# Mutating an antibody Fv against HI_0341

The target is the uncharacterized protein HI_0341 from Haemophilus influenzae: MSKSYNQRQRKKLHLAEFQELGFLVNFQFAEGTAIETVDETVDRFINEVIQPNGLAYEGSGYLHWEGLVCLEKIGKCDESHRETVKKWLETNGLQQIEVSELFDIWWEYPTKVE

The starting Fv, numbered sequentially along each chain: VH: QVQLVQSGAEVKKPGASVKVSCKASGYTFTLRAINWMRQAPGQGLEWMGWINPEFDDTTYADKFQGRVTFTLDTSISTAYMELSRLRSDDTAVYYCARTLGLSPYSGFDYWGQGTLVTVSS VL: DVVMTQSPLSLPVTLGQPASISCRSSQSLLDDNGKTFLHWYLQKPGQSPQLLIYLASKRFSGVPDRFSGSGSGTDFTLKISRVEAEDVGVYYCMQSLEPPFTFGQGTKLEIK

Co-folded model of the target and the binder:
Amino acid sequence: MSKSYNQRQRKKLHLAEFQELGFLVNFQFAEGTAIETVDETVDRFINEVIQPNGLAYEGSGYLHWEGLVCLEKIGKCDESHRETVKKWLETNGLQQIEVSELFDIWWEYPTKVE
Amino acid sequence: QVQLVQSGAEVKKPGASVKVSCKASGYTFTLRAINWMRQAPGQGLEWMGWINPEFDDTTYADKFQGRVTFTLDTSISTAYMELSRLRSDDTAVYYCARTLGLSPYSGFDYWGQGTLVTVSS
Amino acid sequence: DVVMTQSPLSLPVTLGQPASISCRSSQSLLDDNGKTFLHWYLQKPGQSPQLLIYLASKRFSGVPDRFSGSGSGTDFTLKISRVEAEDVGVYYCMQSLEPPFTFGQGTKLEIK
């Protein structure tokens, strides 16, 4: 007999209807970019593409950024989210842009993008 | 590269406490729970519990409840394990490890190098 | 607590030959979403453990494809299709279905 979970357990464990899919996003600023420009660009990334698309971003860096994109609410990112984020980064001059496959952010790790 | 670097070996007397550090680098520290394991000489692995920086979620194995404390300093991406009222059978190599995913149930992908704690009179 | 039982505890193998290690849990590790909370680790001599297989059958990044995991429910197998010298060490299964997370006793793989 497999283990069965009730709705509360599935929510706590992020299973079934509470599964979350996201993707990793890495990018770089050009060498010599001032920290003020980095901060302003990341703020625009959040305000112009992340938040308007119902996404959340958890990332860190200075000239080399790495992080995770997921939905702000429990749910699954899709291919359009990956494309929209990648396009914004390209349009705004970010370099070495890497966007992973969609993966289960609670239980998996992507095989590419590290 | 993901790396977990632990503090050096300790020699303690029975009744003392030990605090082992685990400094993480190469990933966003708050996105992974840190688990603590130990391995007595010539023996297998024993899970001690986890601490999750994102969800204020700390779990201790019942065997260690009341003697172990996990803490974090997120400003330096470092986890700590403190074990009190040490006994000779606490002699072991202590390991930290991070979870593969955001879930503390997802298994451990990267481990620290281990910290030998020797408890002798 | 979930008890994890490994067999054999000692496994001498000739280089180039296959190896198979069994792990049994005292209760099912399969959930109703198809996840199986079983992981395999290798601890090489003098080293910390390293992840080989997670969720019963998923190979961790960088692990050679000669390693495979199978099983669901209570019976699990780690297979090495052709043992190499670098595969020497102690293999552990671990369950993460529920705390306390528990390990098997270990299987020491050695070259004959």
């Amino acid at each position: 007999m497999s283990k069965s979970y009730n709705q509360r357990q599935r929510k706590k464990l992020h299973l079934a209807e509470f599964q979350e899919l996201g993707f990793l996003v890495n990018f770089q600023f050009a060498e010599g970019t001032a920290i003020e420009t980095v901060d302003e660009t990341v703020d625009r990334f959040i305000n112009e593409v992340i938040q308007p698309n119902g996404l959340a971003y958890e990332g860190s860096g200075y000239l080399h950024w790495e992080g995770l994109v997921c939905l702000e609410k429990i749910g699954k990112c899709d291919e359009s989210h990956r494309e929209t984020v990648k396009k914004w980064l390209e349009t705004n001059g970010l370099q070495q842009i890497e966007v992973s496959e969609l993966f289960d952010i609670w239980w998996e790790y992507p095989t590419k993008v590290e | 590269q993901v790396q977990l670097v632990q503090s050096g070996a300790e020699v303690k007397k029975p009744g003392a406490s030990v605090k082992v550090s685990c400094k993480a680098s190469g990933y966003t520290f708050t996105l992974r729970a840190i688990n603590w394991m130990r391995q007595a000489p010539g023996q297998g692995l024993e899970w001690m519990g986890w601490i999750n920086p994102e969800f204020d979620d700390t779990t201790y194995a019942d065997k260690f409840q009341g003697r172990v404390t996990f803490t974090l300093d997120t400003s330096i991406s470092t986890a700590y394990m403190e074990l009190s009222r040490l006994r000779s059978d606490d002699t072991a190599v202590y390991y930290c490890a991070r979870t593969l995913g955001l879930s503390p149930y997802s298994g451990f992908d990267y481990w620290g190098q281990g910290t030998l704690v020797t408890v002798s009179s | 607590d979930v008890v994890m039982t490994q067999s054999p505890l000692s496994l001498p193998v000739t280089l180039g030959q296959p190896a198979s290690i069994s792990c049994r849990s005292s209760q099912s590790l399969l959930d109703d979403n198809g996840k199986t909370f079983l992981h395999w680790y290798l601890q090489k001599p003098g080293q910390s453990p390293q992840l080989l297989i997670y969720l019963a059958s998923k190979r961790f990044s960088g692990v050679p494809d000669r390693f495979s995991g199978s099983g669901s429910g209570t019976d699990f197998t780690l297979k090495i299709s052709r043992v190499e010298a670098e595969d020497v060490g102690v293999y552990y299964c671990m369950q993460s279905l529920e705390p306390p997370f528990t390990f098997g006793q270990g299987t020491k793989l050695e070259i004959k």

Nothing here is measured; all structures and effects on binding are a model's predictions.

## 1. H:Y105F

H:Tyr105 in CDR-H3 rests against Leu13 and Trp107 (H: and L: mark the heavy and light chains; target residues have no prefix). The mutation removes its hydroxyl.

Predicted affinity is essentially unchanged, so the starting Fv remains the reference. Phenylalanine keeps the same partners, suggesting that the hydroxyl contributes little.

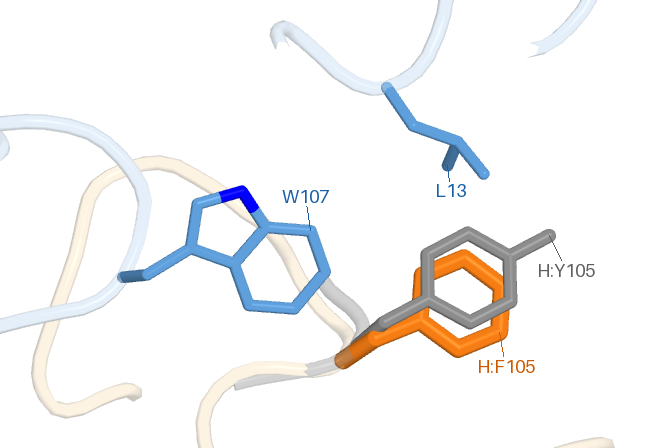
H:Y105F beside Leu13 and Trp107, with the old side chain gray, the new one orange and target residues blue. These views use one predicted model apiece and draw its polar contacts as dashes; the discussion ignores those that don't recur across predictions.

## 2. H:R32Y/H:N52D/L:D31N

H:Arg32 in CDR-H1 lies against Tyr109, and L:Asp31 in CDR-L1 against Tyr5. H:Asn52 in CDR-H2 has no consistent partner.

This mutant is far superior by the score and becomes the reference. The Fv shifts: H:Tyr32 and H:Arg98 both meet Tyr109, the H:Tyr27 backbone hydrogen-bonds to Glu66, H:Asp52 grazes Lys12, and L:Asn31 leaves Tyr5. An aromatic partner for Tyr109 and an acid near a lysine are both plausible gains, but their effects cannot be separated.

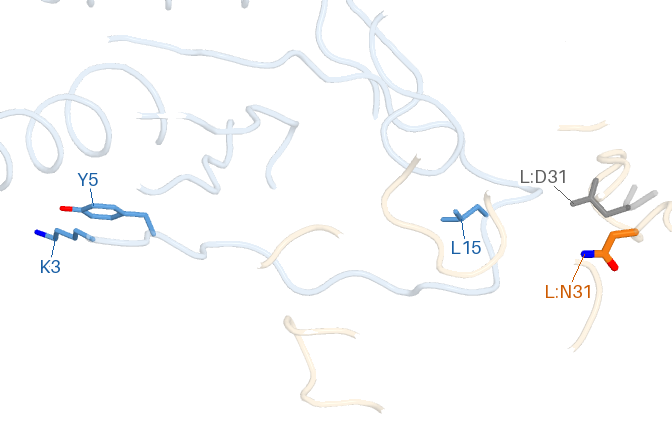
L:D31N with the target's Lys3, Tyr5 and Leu15.

## 3. H:R98Y/H:L100Y/H:L102S

In CDR-H3, H:Arg98 contacts Tyr109 and H:Leu100 contacts Glu108. H:Leu102 nestles against Ile105 and Trp106 and forms main-chain hydrogen bonds with them.

Predicted affinity falls sharply, and the model cannot place the Fv reliably. Serine probably leaves a hydrophobic patch uncovered, while the tyrosines may crowd the loop.

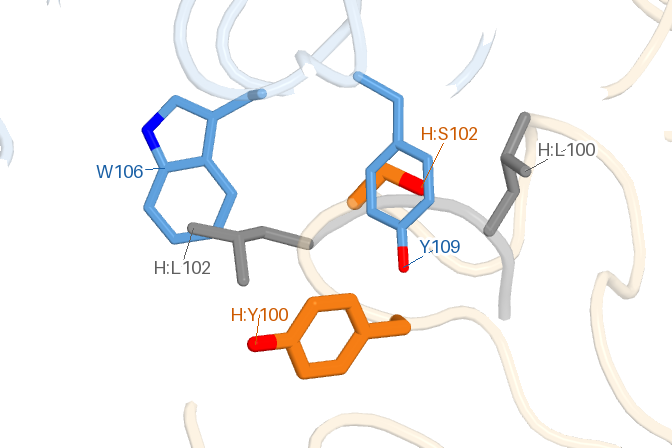
H:L102S and H:L100Y with Trp106 and Tyr109, the old binder superimposed on the new pose.

## 4. H:L100Y/L:N33F/L:Y54K

H:Leu100 and the framework residue L:Tyr54 both lean on Glu108, while L:Asn33 in CDR-L1 touches Ala16.

The result is a much poorer predicted binder, with no trustworthy binding geometry. Lysine could in principle pair with Glu108, but lost aromatic packing or added bulk at the other sites may outweigh that.

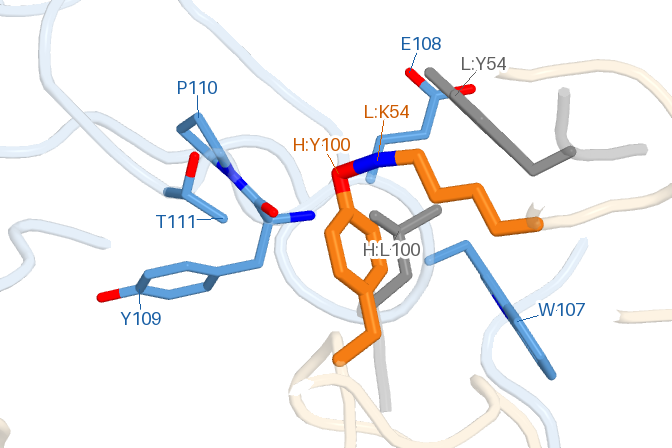
H:L100Y and L:Y54K with Trp107, Glu108, Tyr109, Pro110 and Thr111.

## 5. H:Y105G/H:D109N/L:N31D/L:D32S

H:Tyr105 sits against Trp107, and H:Asp109, also in CDR-H3, just reaches Tyr109. Neither L:Asn31 nor L:Asp32 holds a lasting contact.

The modelled interaction gets weaker. In a shifted pose, L:Asp31 regains Tyr5 and L:Ser32 meets Lys3 and Ser4, but H:Gly105 hardly reaches Trp107 and H:Tyr32 loses Tyr109. The N-terminal contacts apparently do not repay the lost aromatic packing.

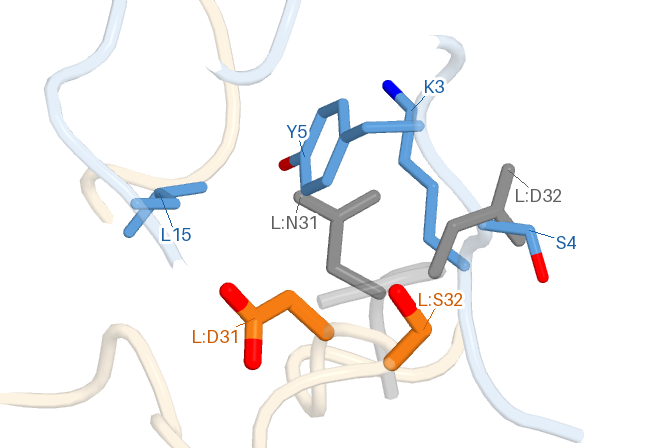
L:N31D and L:D32S with Lys3, Ser4, Tyr5 and Leu15.

## 6. H:Y32R/H:D56G/L:N31D/L:F37L

H:Tyr32 contacts Tyr109, and L:Phe37 in CDR-L1 contacts Trp107. H:Asp56 in CDR-H2 and L:Asn31 have no regular partners.

Together these mutations are predicted to impair binding. H:Arg32 and L:Leu37 keep their predecessors' partners and L:Asp31 finds Tyr5, but the Fv moves and CDR-H1 loses hydrogen bonds to Glu66. Undoing much of mutant 2 is a likely cause, although no single mutation is isolated.

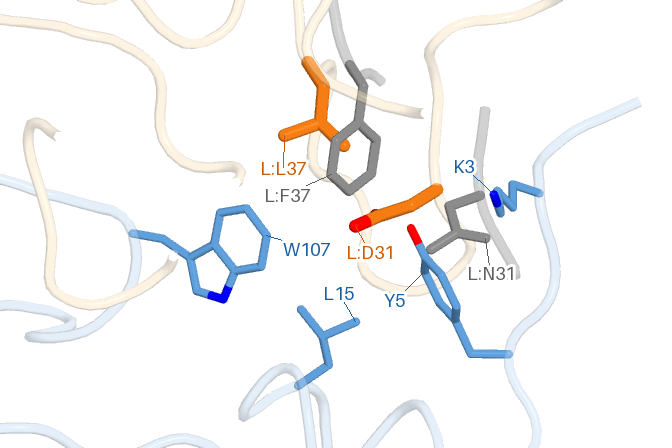
L:N31D and L:F37L with Lys3, Tyr5, Leu15 and Trp107.

## 7. H:L102P/H:S103L/H:S106G

H:Leu102 holds Ile105 and Trp106. H:Ser103 pairs with the Trp106 backbone and touches Trp106 and Trp107, while H:Ser106 adjoins Trp107.

This mutant is far inferior by the score, and its placement is uncertain. Proline lacks an amide hydrogen and restricts the main chain, so it probably disrupts the backbone pairing. Leucine's bulk and glycine's flexibility could add to the damage.

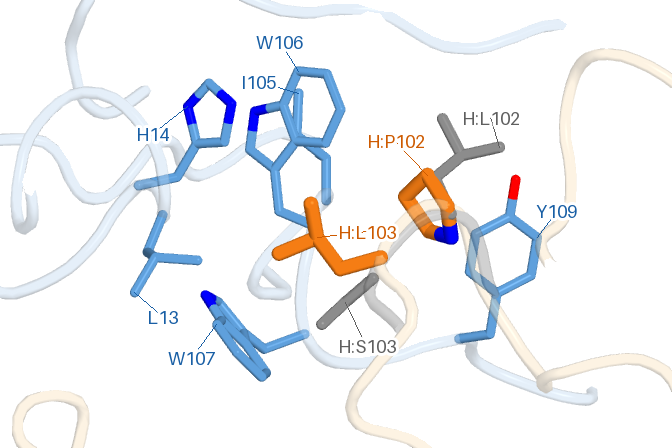
H:L102P and H:S103L with target residues including Ile105, Trp106 and Trp107, the old binder overlaid on the new pose.

## 8. H:T28S/H:D52I/H:L102P

H:Thr28 in CDR-H1 touches Gly59 and hydrogen-bonds to the strand backbone at Glu66 and Gly67. H:Asp52 brushes Lys12, and H:Leu102 grips Ile105 and Trp106.

Predicted affinity drops steeply, and no convincing complex emerges. The proline shared with mutant 7 is the natural suspect, though removing the acid near Lys12 may also matter.

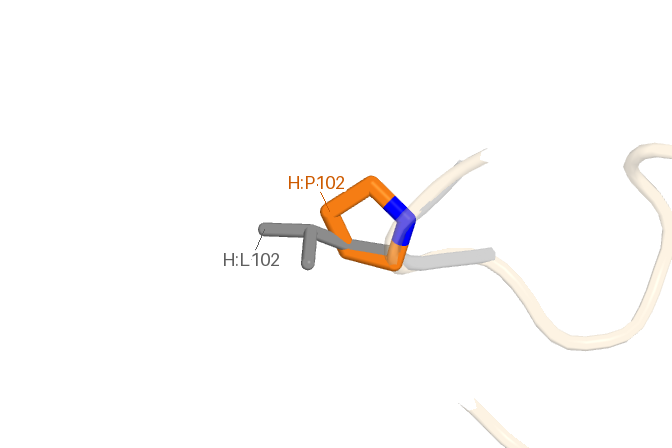
H:L102P, with the old binder superimposed on the new pose and no target residue near enough to draw.

## 9. H:Y32R/H:E54D/L:F37Y

H:Tyr32 meets Tyr109 and L:Phe37 meets Trp107. H:Glu54 in CDR-H2 lies near Glu58, another negative charge.

The modelled interaction becomes much weaker, leaving no dependable contacts to explain why. H:Y32R also appears in mutant 6, which hints that the ring facing Tyr109 is valuable.

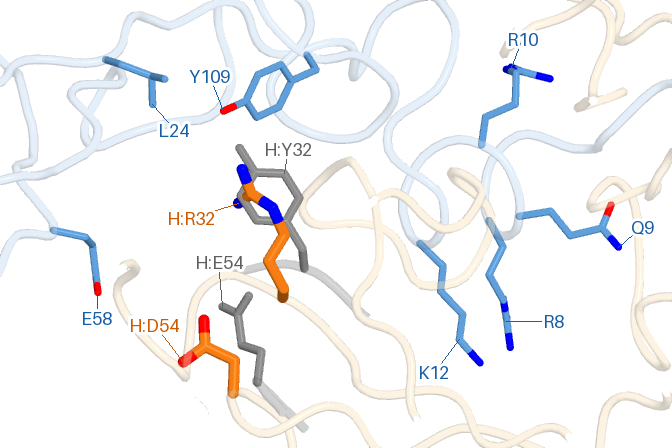
H:E54D and H:Y32R with target residues including Arg8, Lys12, Glu58 and Tyr109.

## 10. H:A33Y

H:Ala33 in CDR-H1 makes no persistent contact in the reference, which is still mutant 2.

The mutation is predicted to improve binding and is carried forward. H:Tyr33 only skims Lys12, so the contacts do not really explain the gain. The ring may fill spare space or steady neighbouring loops.

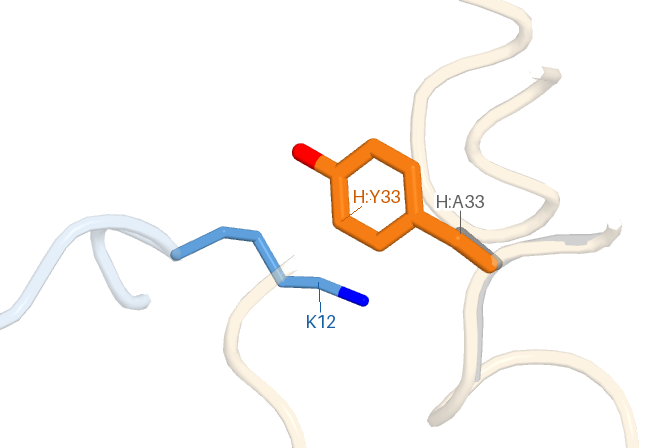
H:A33Y beside the target's Lys12.

## 11. H:F55E/H:Y105R/L:F37L

In the new reference, H:Phe55 in CDR-H2 lies against Lys12. H:Tyr105 touches Leu13 and shares Trp107 with L:Phe37.

Predicted affinity holds about level, and the reference stays. H:Glu55 forms a salt bridge with Lys12 and a hydrogen bond with Gln9, but H:Glu54 loses its own bridge to Lys12, so one charge pair may simply replace another. H:Arg105 and L:Leu37 both retain Trp107.

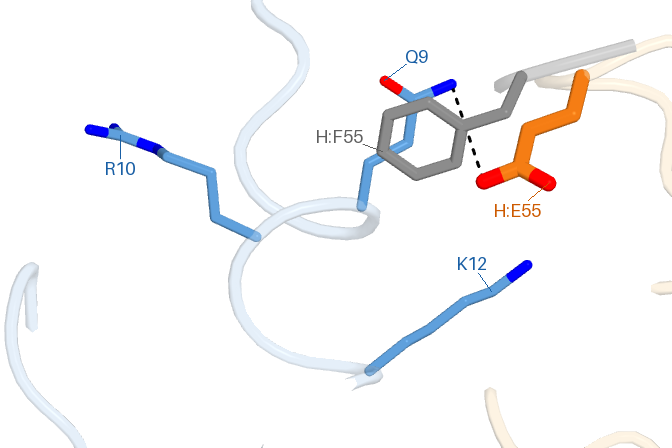
H:F55E with Gln9, Arg10 and Lys12.

## 12. H:E54D/H:F55E/L:D32S/L:F37L

H:Glu54 hydrogen-bonds to Asn6 and pairs with Lys12, but sits near Glu58. H:Phe55 touches Lys12, L:Phe37 touches Trp107, and L:Asp32 has no stable partner.

This is a slightly better predicted binder, and it becomes the reference. H:Asp54 rests on Arg8, H:Asp52 switches its salt bridge from Lys12 to Lys11, and the backbones of H:Thr30 and H:Leu31 hydrogen-bond to Lys11. L:Leu37 keeps Trp107, while H:Glu55 and L:Ser32 engage nothing consistently. Reduced repulsion from Glu58 and the hold on Lys11 may help, but H:E54D is also in mutant 9, so any benefit seems to depend on context.

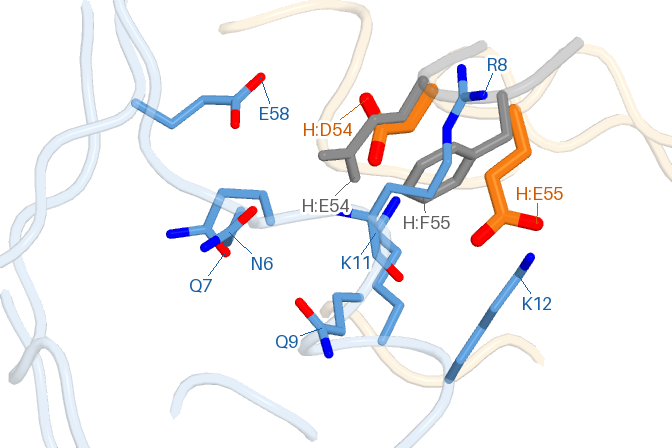
H:E54D and H:F55E with target residues including Asn6, Arg8, Lys11, Lys12 and Glu58.

## 13. H:F29S/H:E55Y/H:L100R/H:L102K

H:Phe29 in CDR-H1 and H:Glu55 lack regular target partners. H:Leu100 adjoins Glu108, and H:Leu102 covers Ile105 and Trp106.

The mutations are predicted to impair binding severely, and the model finds no reliable pose. Lysine probably suits the hydrophobic patch poorly, whatever arginine might offer Glu108. Removing H:Phe29, which typically supports CDR-H1 from within, could also hurt.

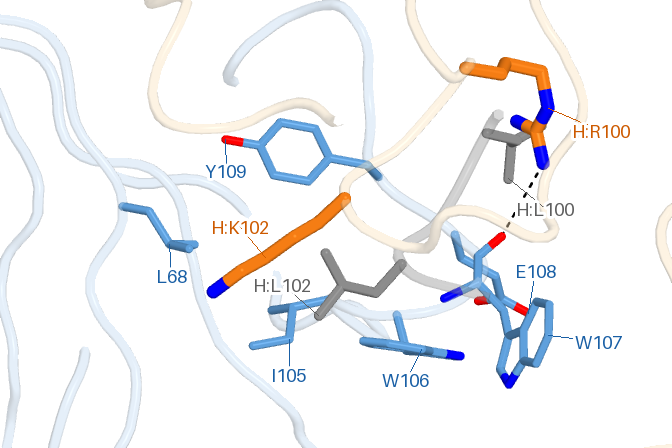
H:L102K and H:L100R with Leu68 and the stretch from Ile105 to Tyr109.

## 14. H:G26Y

H:Gly26, at the start of CDR-H1, has only glancing contact with Glu66 and Tyr109.

Predicted affinity falls. Tyrosine engages them no further, and H:Thr30, H:Leu31 and H:Asp52 lose their bonds to Lys11, which pairs with H:Asp54 and H:Asp56 instead. Glycine may permit a loop shape that tyrosine disfavours.

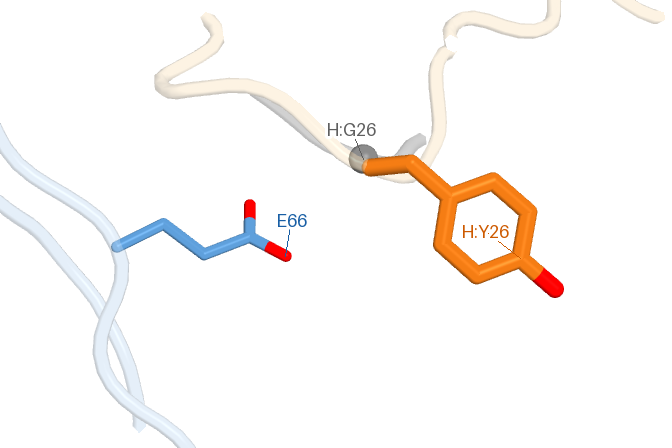
H:G26Y beside the target's Glu66.

## 15. H:T28S/H:D56G/L:K35R/L:L37Y

H:Thr28 hydrogen-bonds to the Glu66 backbone, and H:Asp56 has no settled contact. In CDR-L1, L:Lys35 and L:Leu37 both lie against Trp107.

The mutant is inferior by the score, despite attractive new contacts. H:Ser28 bonds to Ser60, L:Tyr37 retains Trp107, and L:Arg35 adds a salt bridge to Asp104 and hydrogen bonds to the Leu15 and Ala16 backbones. However, CDR-H1 loses its backbone bonds to Lys11, and L:Asn33 its bond to Ala16. The additions may be worth less than the bonds given up.

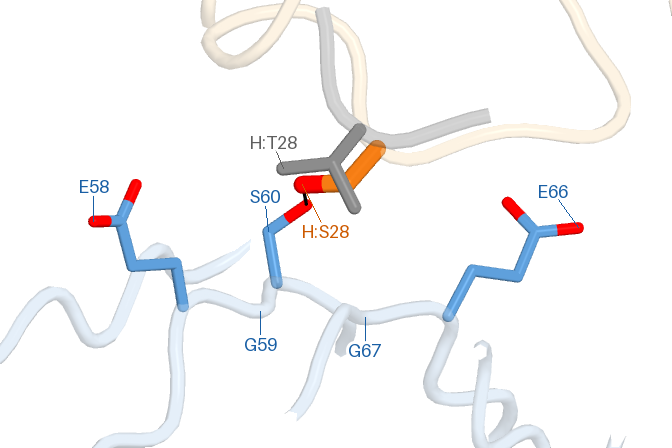
H:T28S with Glu58, Gly59, Ser60, Glu66 and Gly67.

## What the target wants from a binder

Mutant 12 is the best overall and a far better predicted binder than the starting Fv, with a confidently modelled interface. It carries H:R32Y/H:A33Y/H:N52D/H:E54D/H:F55E and L:D31N/L:D32S/L:F37L.

Its sequence: VH: QVQLVQSGAEVKKPGASVKVSCKASGYTFTLYYINWMRQAPGQGLEWMGWIDPDEDDTTYADKFQGRVTFTLDTSISTAYMELSRLRSDDTAVYYCARTLGLSPYSGFDYWGQGTLVTVSS VL: DVVMTQSPLSLPVTLGQPASISCRSSQSLLNSNGKTLLHWYLQKPGQSPQLLIYLASKRFSGVPDRFSGSGSGTDFTLKISRVEAEDVGVYYCMQSLEPPFTFGQGTKLEIK

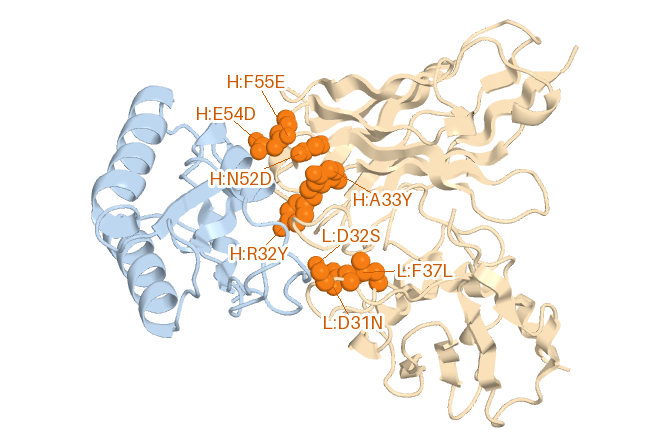
The final complex, with the target pale blue, the binder pale orange and side chains that differ from the start as orange spheres.

The predictions favor a close fit around the loop from Ile105 to Tyr109. H:Leu102 and H:Ser103 pair with its backbone, and the leucine covers Ile105 and Trp106. H:Leu100, L:Tyr54 and the positive L:Lys58 surround Glu108, while H:Tyr32 and H:Arg98 meet Tyr109. Trp107 appears more tolerant, accepting tyrosine, phenylalanine or arginine at H:105, and phenylalanine or leucine at L:37.

They also favor tyrosine at H:33 and short acidic side chains at H:52 and H:54, facing the helical Lys11 and Arg8. CDR-H1 fares best when it keeps H:Gly26 and its hydrogen bonds to Lys11 and Glu66.

The predictions argue against proline, serine or lysine at H:102, larger residues at H:100 and arginine at H:32, although all are judged only alongside other mutations. They also give no reason to trade the CDR-H1 hydrogen bonds or the packing against Trp107 and Tyr109 for extra salt bridges or contacts with the target's extreme N-terminus.